Side chains at an antibody interface with a DUF4440 protein

A surface of strands and short loops poses a mixed chemical problem. Its backbone groups and polar side chains need hydrogen-bond partners once water is displaced, while the nonpolar side chains between them call for a close fit in shape. An antibody Fv faced such a site on its target, a bacterial DUF4440 domain-containing protein. All structures were predicted, and effects on binding were computed from those models rather than measured.

Target sequence: MNTSDLELAIAKEEKLLEAMQTNNIELLDRLLHDELLFHTPDGQTVTKAMDLNNYRSGHVNWRTLTPSDRMIHQIGDNIIVAVTVEIQGNYFGQEINGKFRYLRVWKQFHDDWKVIAGSVVVISST

Starting Fv: VH: EVQLVQSGAEVKKPGASVKVSCKASGYTFTIHQIHWVRQAPGQGLEWIGGINPWNGTAYYRRKFQGRVTMTADTSTSTVYMELSSLRSEDTAVYYCARVTEVYWVSGNGLAYWGQGTLVTVSS VL: DVQVTQSPSSLSASVGDRVTITCRSSQSSKNALGFDVLSWYLHKPGKAPQLLIYDASSRASGVPDRFSGSGSGTDFTLTISSLQPEDFATYYCLQLYNAVWTFGQGTKVEIK

Backbone model:
Amino acid sequence: MNTSDLELAIAKEEKLLEAMQTNNIELLDRLLHDELLFHTPDGQTVTKAMDLNNYRSGHVNWRTLTPSDRMIHQIGDNIIVAVTVEIQGNYFGQEINGKFRYLRVWKQFHDDWKVIAGSVVVISST
Amino acid sequence: EVQLVQSGAEVKKPGASVKVSCKASGYTFTIHQIHWVRQAPGQGLEWIGGINPWNGTAYYRRKFQGRVTMTADTSTSTVYMELSSLRSEDTAVYYCARVTEVYWVSGNGLAYWGQGTLVTVSS
Amino acid sequence: DVQVTQSPSSLSASVGDRVTITCRSSQSSKNALGFDVLSWYLHKPGKAPQLLIYDASSRASGVPDRFSGSGSGTDFTLTISSLQPEDFATYYCLQLYNAVWTFGQGTKVEIK
């Protein structure tokens, strides 16, 4: 993967984190593909519509999102991102202070890149 | 040391409003939600609502919707609960409480409590 | 609205007895992160409630190991393995579901 493709992937990932942290529904809608499937840590499958509804509820409040240990692979018009995000915030009343390991797939559609799949697991506190 | 210090006892007439304060110290105020819980005489504990001081988002038990307002003042590290249209059944000890420190994704519980504020509603 | 019911509403016991209190909810406590958000409190007249157990089974700091919590989903249990004189109090469970916190009605533990 060349330097410009890596910089693009990091920029997209940072925009996604910004949208999550600011509850920017318009930006999330642009970054997420309509057919997205996402696995939550408890093993449920979440669609884009469900994810956007969670952010619209006002009950998703990510105070800080700190990425680390990013691995990025490009496979054709897809970019695979594995990243650890340390999260502090509140999720539907539950306070969060922990590390989460995301796997995301970005795919190019015309001039845009969109997340088409993802999963997250909780990393134990170590 | 985490401390929650509440305003003093109040005596109100039916139909009035009361505003109880809860001043927090010993931690970064904006990190943790503050909750309000009351106990009427001879009754159990009842959750009223909670507020996220970081963004001012508040959540109320449906029973109190329209009568309760919670606000946070980050400059003084103080949360307020205002209950309006008071009735005699609103006579209770009102507590503010903060959740426990979460070192991991789990760990929610109300670990830190204010001393309580007696609100008496009588004619 | 979520309903949270404790059993029994009251009990009489002697020092040294094993005491079991149950908490049942109309909605699962397990959230999208896979955790049960259910906690237990001890409450004495004139004092603020004291957190005993959080996340169904985790003991709060400074709480003696005679207190234990178990269960998941909708059914939870607080156990006091050997009741002490300071344990005569009213006990409450507290559940978080969809941003709303709900207390059980309480269980009064009285000296026999």

Antibody residues are marked HC for the heavy chain or LC for the light chain, and unmarked residues belong to the target. Numbering runs sequentially along each chain and follows no antibody scheme. Each mutant was compared with the parent, meaning the best design up to that point.

The first mutation was LC Gly34 to Leu, in CDR-L1, where the glycine only grazed Asp42. The mutant was predicted to bind much more weakly and was set aside. It could not be placed reliably on the target, so the cause was uncertain, but the loop may have needed glycine's small size or backbone freedom.

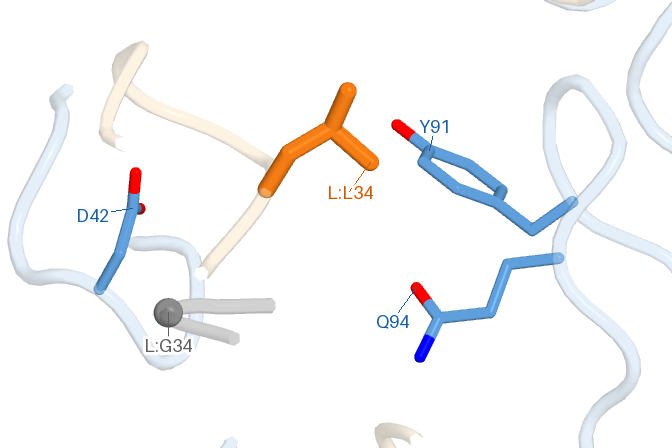
LC Gly34 to Leu is laid onto the parent's pose near Asp42, Tyr91 and Gln94, with the old residue gray, the new side chain orange and target residues blue. The close-ups each come from a single predicted structure, whose polar contacts are dashed; the text counts only contacts that most of the models share.

HC Ile31 to Trp replaced a CDR-H1 residue that lay against Arg63 and hydrogen-bonded to it through the backbone. This was a predicted loss. No dependable model of the complex emerged, though the indole may have been too large for the position.

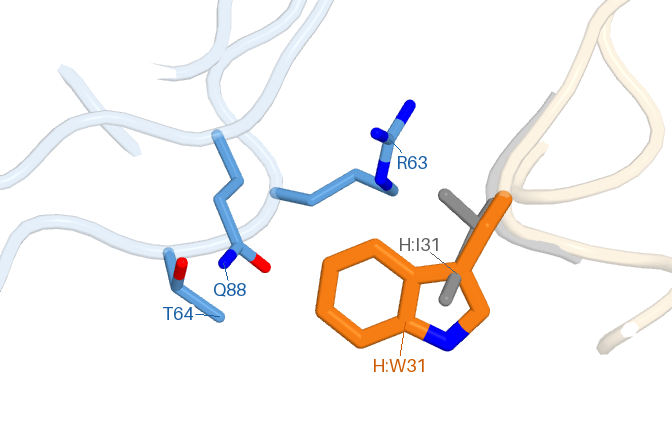
HC Ile31 to Trp is shown with Arg63, Thr64 and Gln88.

HC Val102 to Arg came together with LC Asn31 to Val. The valine, in CDR-H3, had touched Glu95 and Asn97 and made a backbone hydrogen bond to the latter, while the asparagine had hydrogen-bonded to Gln94. The pair was predicted to weaken binding greatly, and the binding geometry was left unresolved. Crowding by arginine or removal of a polar partner for Gln94 could have been responsible.

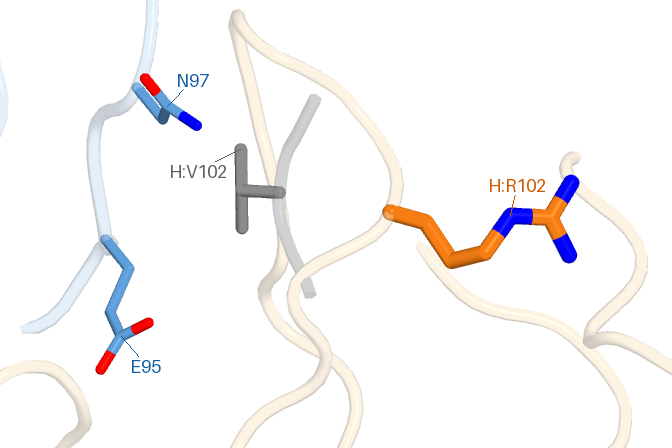
HC Val102 to Arg is overlaid on the parent's pose beside Glu95 and Asn97.

Another mutant combined HC Ile31 to Phe, at the Arg63 contact, with LC Leu33 to Asn, whose leucine had rested on Pro41, Ile96 and Phe100. A large predicted loss followed, again without a trustworthy pose. An amide would be a poor match for that nonpolar patch, although its effect could not be separated from that of the phenylalanine.

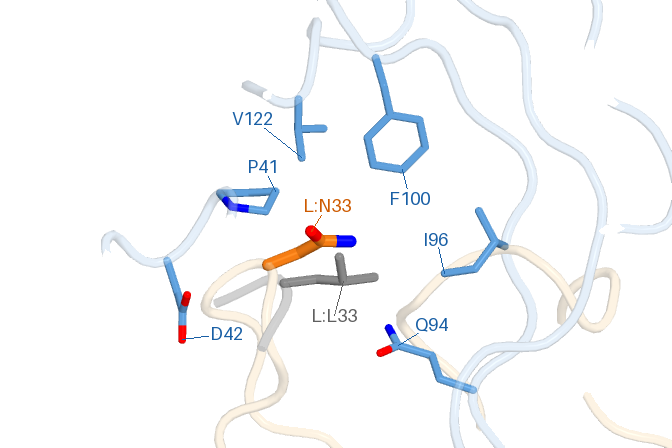
LC Leu33 to Asn is placed on the parent's pose near Pro41, Ile96 and Phe100.

HC Trp104 to Asn altered a CDR-H3 residue that spread across Val122, Ile123, Ser124 and Ser125. It had also hydrogen-bonded to the Ile123 backbone and paired backbone to backbone with Asn97. The mutant was predicted to bind more tightly and became the parent. Asparagine kept only the Asn97 pairing in this model, and LC Ala32 lost its contact with Tyr91. The contacts did not explain the gain, though a smaller residue may have let the loop settle with less strain.

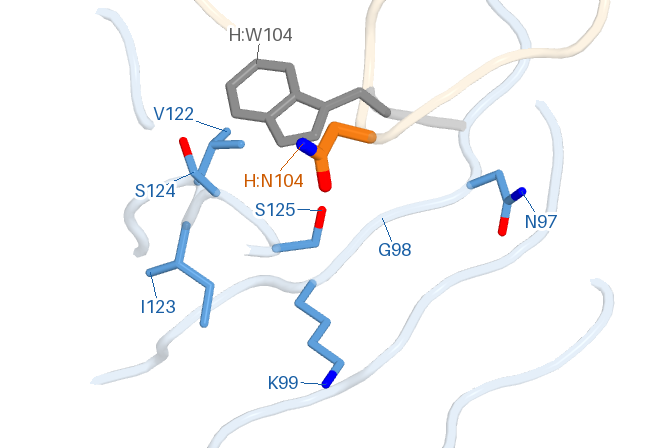
HC Trp104 to Asn is shown with Asn97 and the stretch from Val122 to Ser125.

LC Ala32 to Ile and LC Leu33 to Phe changed neighbors in CDR-L1. In the parent, the alanine shared a backbone hydrogen bond with Asp42, and the leucine now touched only Pro41. Together the mutations were predicted to strengthen binding, and both were carried forward. Isoleucine kept the Asp42 bond and reached Thr40 and Tyr91, while phenylalanine met Pro41, Tyr91, Gln94, Ile96 and Phe100. Fuller coverage of this largely nonpolar patch was the likely reason, but neither mutation could be credited alone.

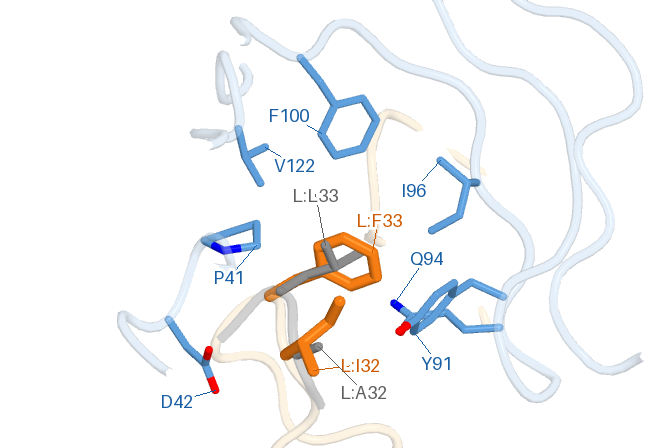
LC Ala32 to Ile and LC Leu33 to Phe appear among Pro41, Asp42, Tyr91, Gln94, Ile96 and Phe100.

In CDR-L3, LC Ala99 to Val enlarged a residue that sat against His59 and Phe92 and paired with the Phe92 backbone. The mutation was predicted to be deleterious. Valine made the same contacts, so these offered no explanation. Its branched side chain may have fitted less easily where the two backbones came close.

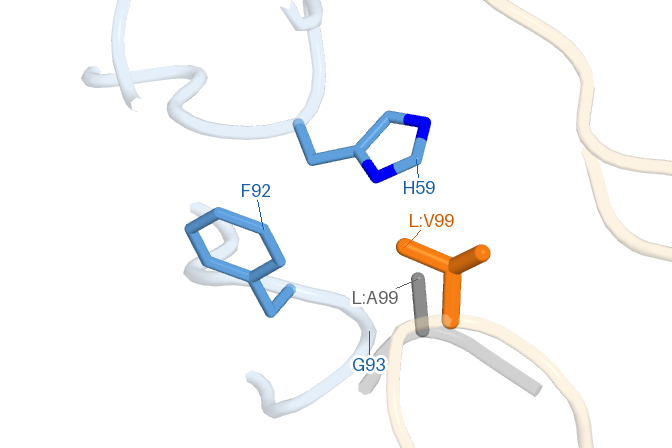
LC Ala99 to Val is shown beside His59, Phe92 and Gly93.

HC Tyr103 to Val removed a CDR-H3 ring that leaned on Ser125. The change was predicted to be neutral, and the parent was retained. Valine only brushed Asn97 and Ser125. Elsewhere, HC Asn104 gained a hydrogen bond to Ser125 and LC Phe33 reached Val122, while packing was lost between HC Val102 and Ile96, HC Asn108 and Glu95, and LC Ile32 and Thr40. These shifts may have roughly canceled.

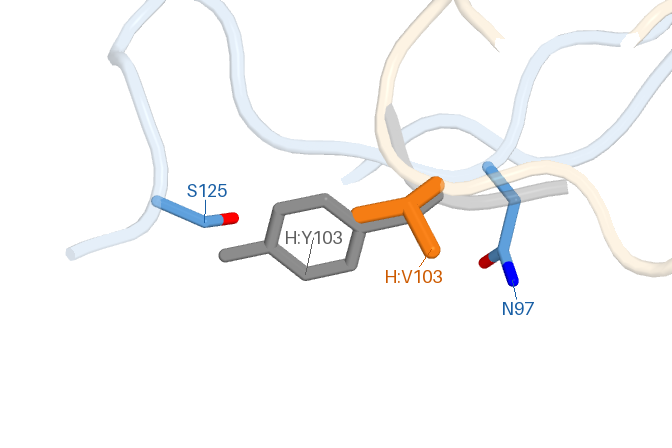
HC Tyr103 to Val is shown with Asn97 and Ser125.

HC Asn104 to Tyr was paired with LC Ile32 to Leu. In this parent the asparagine hydrogen-bonded to the backbones of both Asn97 and Ile123, and the isoleucine engaged Thr40, Asp42 and Tyr91. The mutant was predicted to bind more weakly. Tyrosine kept only the Asn97 bond, leucine kept only the Tyr91 contact, and LC Phe33 came away from Gln94. Each mutated site had lost a hydrogen bond, so either could have contributed.

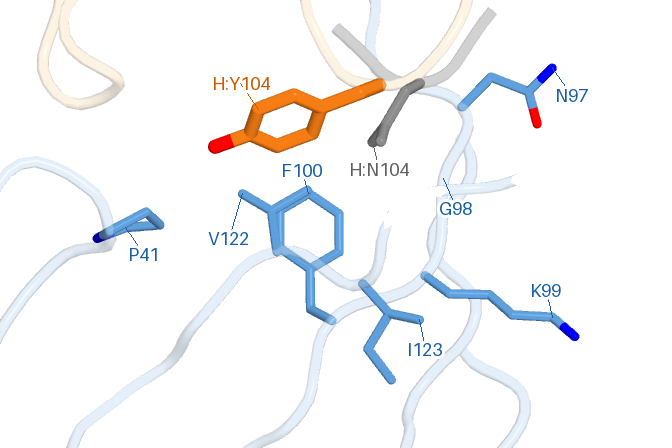
HC Asn104 to Tyr is shown near Asn97, Gly98, Val122 and Ile123.

LC Phe35 to Ile changed a CDR-L1 residue that had no consistent contact with the target. It was predicted to be beneficial and was carried into the new parent. Isoleucine made only glancing contact with Gln94, too little to account for the result. An indirect effect on the shape of the loop was one possibility.

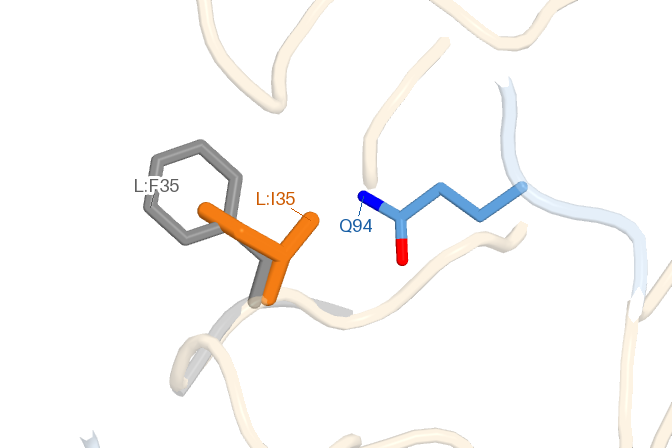
LC Phe35 to Ile is shown beside Gln94.

HC Gln33 to Thr fell in CDR-H1, where the glutamine's backbone hydrogen-bonded to Glu95. Predicted binding was essentially unchanged, so glutamine stayed. Threonine kept that bond and added a side-chain bond to Glu95, HC Tyr59 gained one to Asn61, and LC Val37 lost its packing on Gln94. The new bonds may have done little more than replace bonds to water.

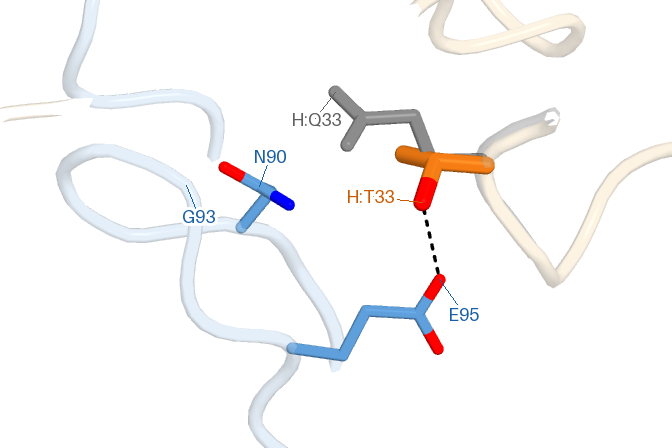
HC Gln33 to Thr is shown with Asn90, Gly93 and Glu95.

HC His32 to Tyr was made alongside HC Asn55 to Thr. The histidine had both touched and hydrogen-bonded to Glu95, and the asparagine, in CDR-H2, had hydrogen-bonded to Asn61. This mutant was predicted to bind far more weakly. Each new residue touched the same partner but no longer bonded to it. HC Val102 also lost its backbone bond to Asn97, and LC Val37 its contact with Gln94. Packing was probably a poor substitute for polar pairing here, though each mutation's share was unknown.

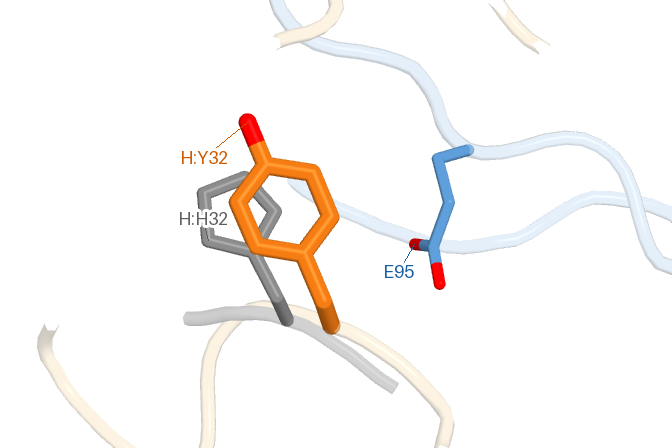
HC His32 to Tyr is shown next to Glu95.

HC Gln33 to Tyr and HC Asn104 to Leu altered, respectively, the backbone partner of Glu95 and the residue bonded to Asn97 and Ile123. The combination was predicted to weaken binding. Tyrosine kept the Glu95 bond, added one to Asn61 and lay against Asn90, while HC Trp54 lost contact with Asn61. Leucine held the Asn97 pairing and touched Gly98 and Ser124, but gave up the Ile123 bond. Losses at either site may have outweighed the added contacts.

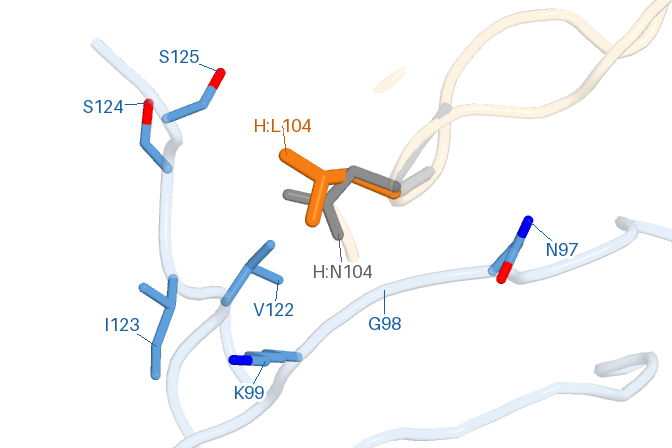
HC Asn104 to Leu is shown with Asn97, Gly98, Ile123 and Ser124.

HC Tyr103 to Leu replaced a tyrosine that, in the current parent, hydrogen-bonded to Ser125. The mutation was predicted to be neutral and was not kept. Leucine lost that bond and merely skimmed Asn97. Taken with the earlier valine, this suggested that the position contributed little through its side chain.

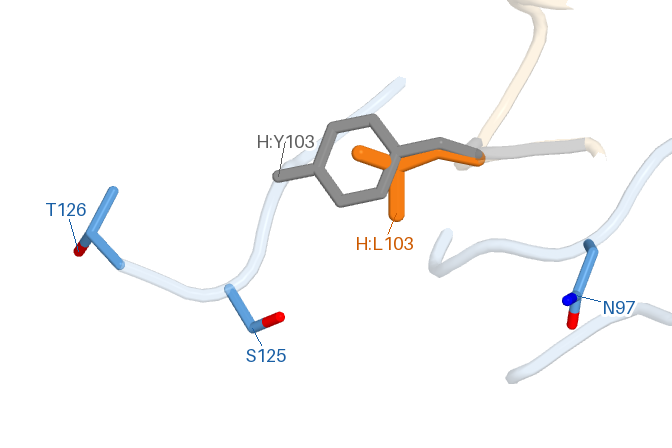
HC Tyr103 to Leu is shown with Asn97, Ser125 and Thr126.

LC Ile32 to Leu returned, this time with LC Leu96 to Asp. The isoleucine had touched Thr40 and Tyr91 and paired with the Asp42 backbone, while the CDR-L3 leucine had covered Gly93 and Gln94. The mutant was predicted to bind far more weakly and gave no reliable pose. Burying a carboxylate without a partner may have been costly, but the two mutations could not be judged separately.

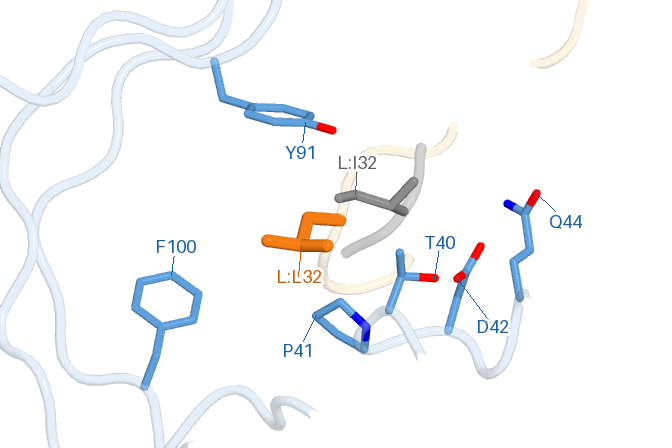
LC Ile32 to Leu is overlaid on the parent's pose near Thr40, Asp42 and Tyr91.

HC Val102 to Lys changed a residue that now lay against Glu95 and Ile96, with its backbone bonded to Asn97. The outcome was a predicted loss. Lysine touched Glu95 but bonded to its backbone instead of forming a salt bridge, and the Ile96 and Asn97 contacts disappeared. HC Asn108 let go of Glu95, and HC Val105 shifted from Ile96 to Val122. A long cationic side chain apparently unsettled CDR-H3 despite the nearby acid, a reading consistent with the earlier double mutant containing arginine.

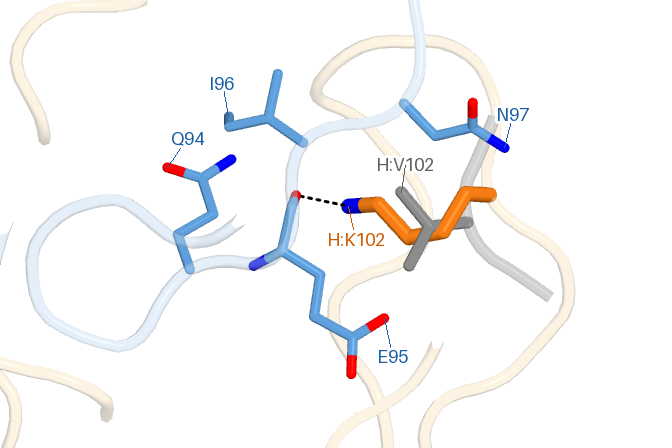
HC Val102 to Lys is shown with Gln94, Glu95, Ile96 and Asn97.

HC Asn104 to Phe replaced the residue bonded to the Asn97 and Ile123 backbones. It was predicted to be deleterious. Phenylalanine kept the Asn97 pairing and touched Gly98, Ser124 and Ser125, but lost the Ile123 bond. HC Val102 and HC Val105 both left Ile96, and HC Asn108 lost its bond to Glu95. Since tryptophan had made the Ile123 bond and still fared worse than asparagine, bulk seemed the more consistent explanation.

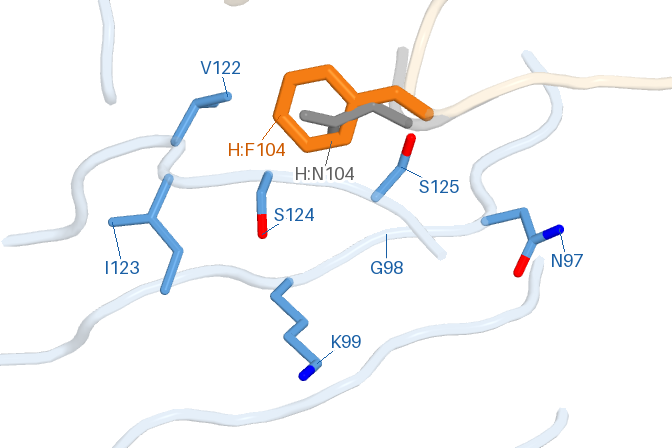
HC Asn104 to Phe is shown with Asn97, Gly98, Ile123, Ser124 and Ser125.

The best design overall carried HC Trp104 to Asn, LC Ala32 to Ile, LC Leu33 to Phe and LC Phe35 to Ile. It was predicted to bind far more tightly than the starting Fv, and its interface was modelled with confidence.

Final Fv: VH: EVQLVQSGAEVKKPGASVKVSCKASGYTFTIHQIHWVRQAPGQGLEWIGGINPWNGTAYYRRKFQGRVTMTADTSTSTVYMELSSLRSEDTAVYYCARVTEVYNVSGNGLAYWGQGTLVTVSS VL: DVQVTQSPSSLSASVGDRVTITCRSSQSSKNIFGIDVLSWYLHKPGKAPQLLIYDASSRASGVPDRFSGSGSGTDFTLTISSLQPEDFATYYCLQLYNAVWTFGQGTKVEIK

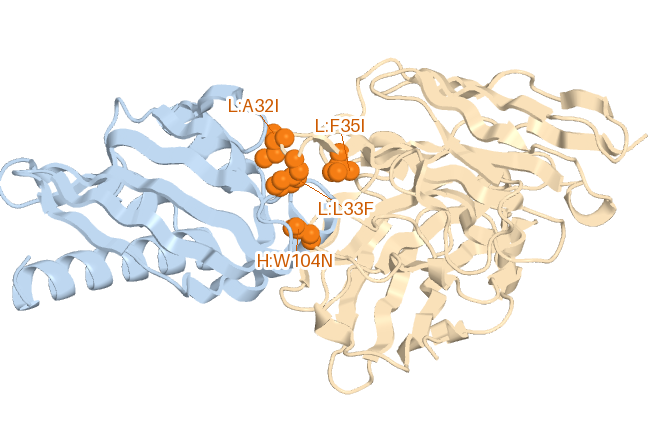
The final complex is shown with the target pale blue, the Fv pale orange and the side chains that differ from the start as orange spheres.

The predictions favored a binder that gripped the strand from Gln94 to Asn97 with hydrogen bonds and covered the nonpolar patch beside it. Polar side chains at HC His32, HC Asn108 and LC Asn31 served that strand, along with the backbone of CDR-H3, while HC Asn55 paired with Asn61. The patch around Pro41, Tyr91, Ile96 and Phe100 was best matched by the branched LC Ile32 together with the aromatic LC Phe33.

Elsewhere the models preferred modest size, as at HC Ile31, HC Val102, HC Asn104, LC Gly34, LC Ile35 and LC Ala99, whereas HC Tyr103 tolerated aliphatic replacements. They argued against bulk at HC position 104 and a long cation at HC position 102. On the less direct evidence of double mutants, they also disfavored polar or charged residues at LC positions 33 and 96, and trading the hydrogen bonds to Glu95 and Asn61 for packing alone.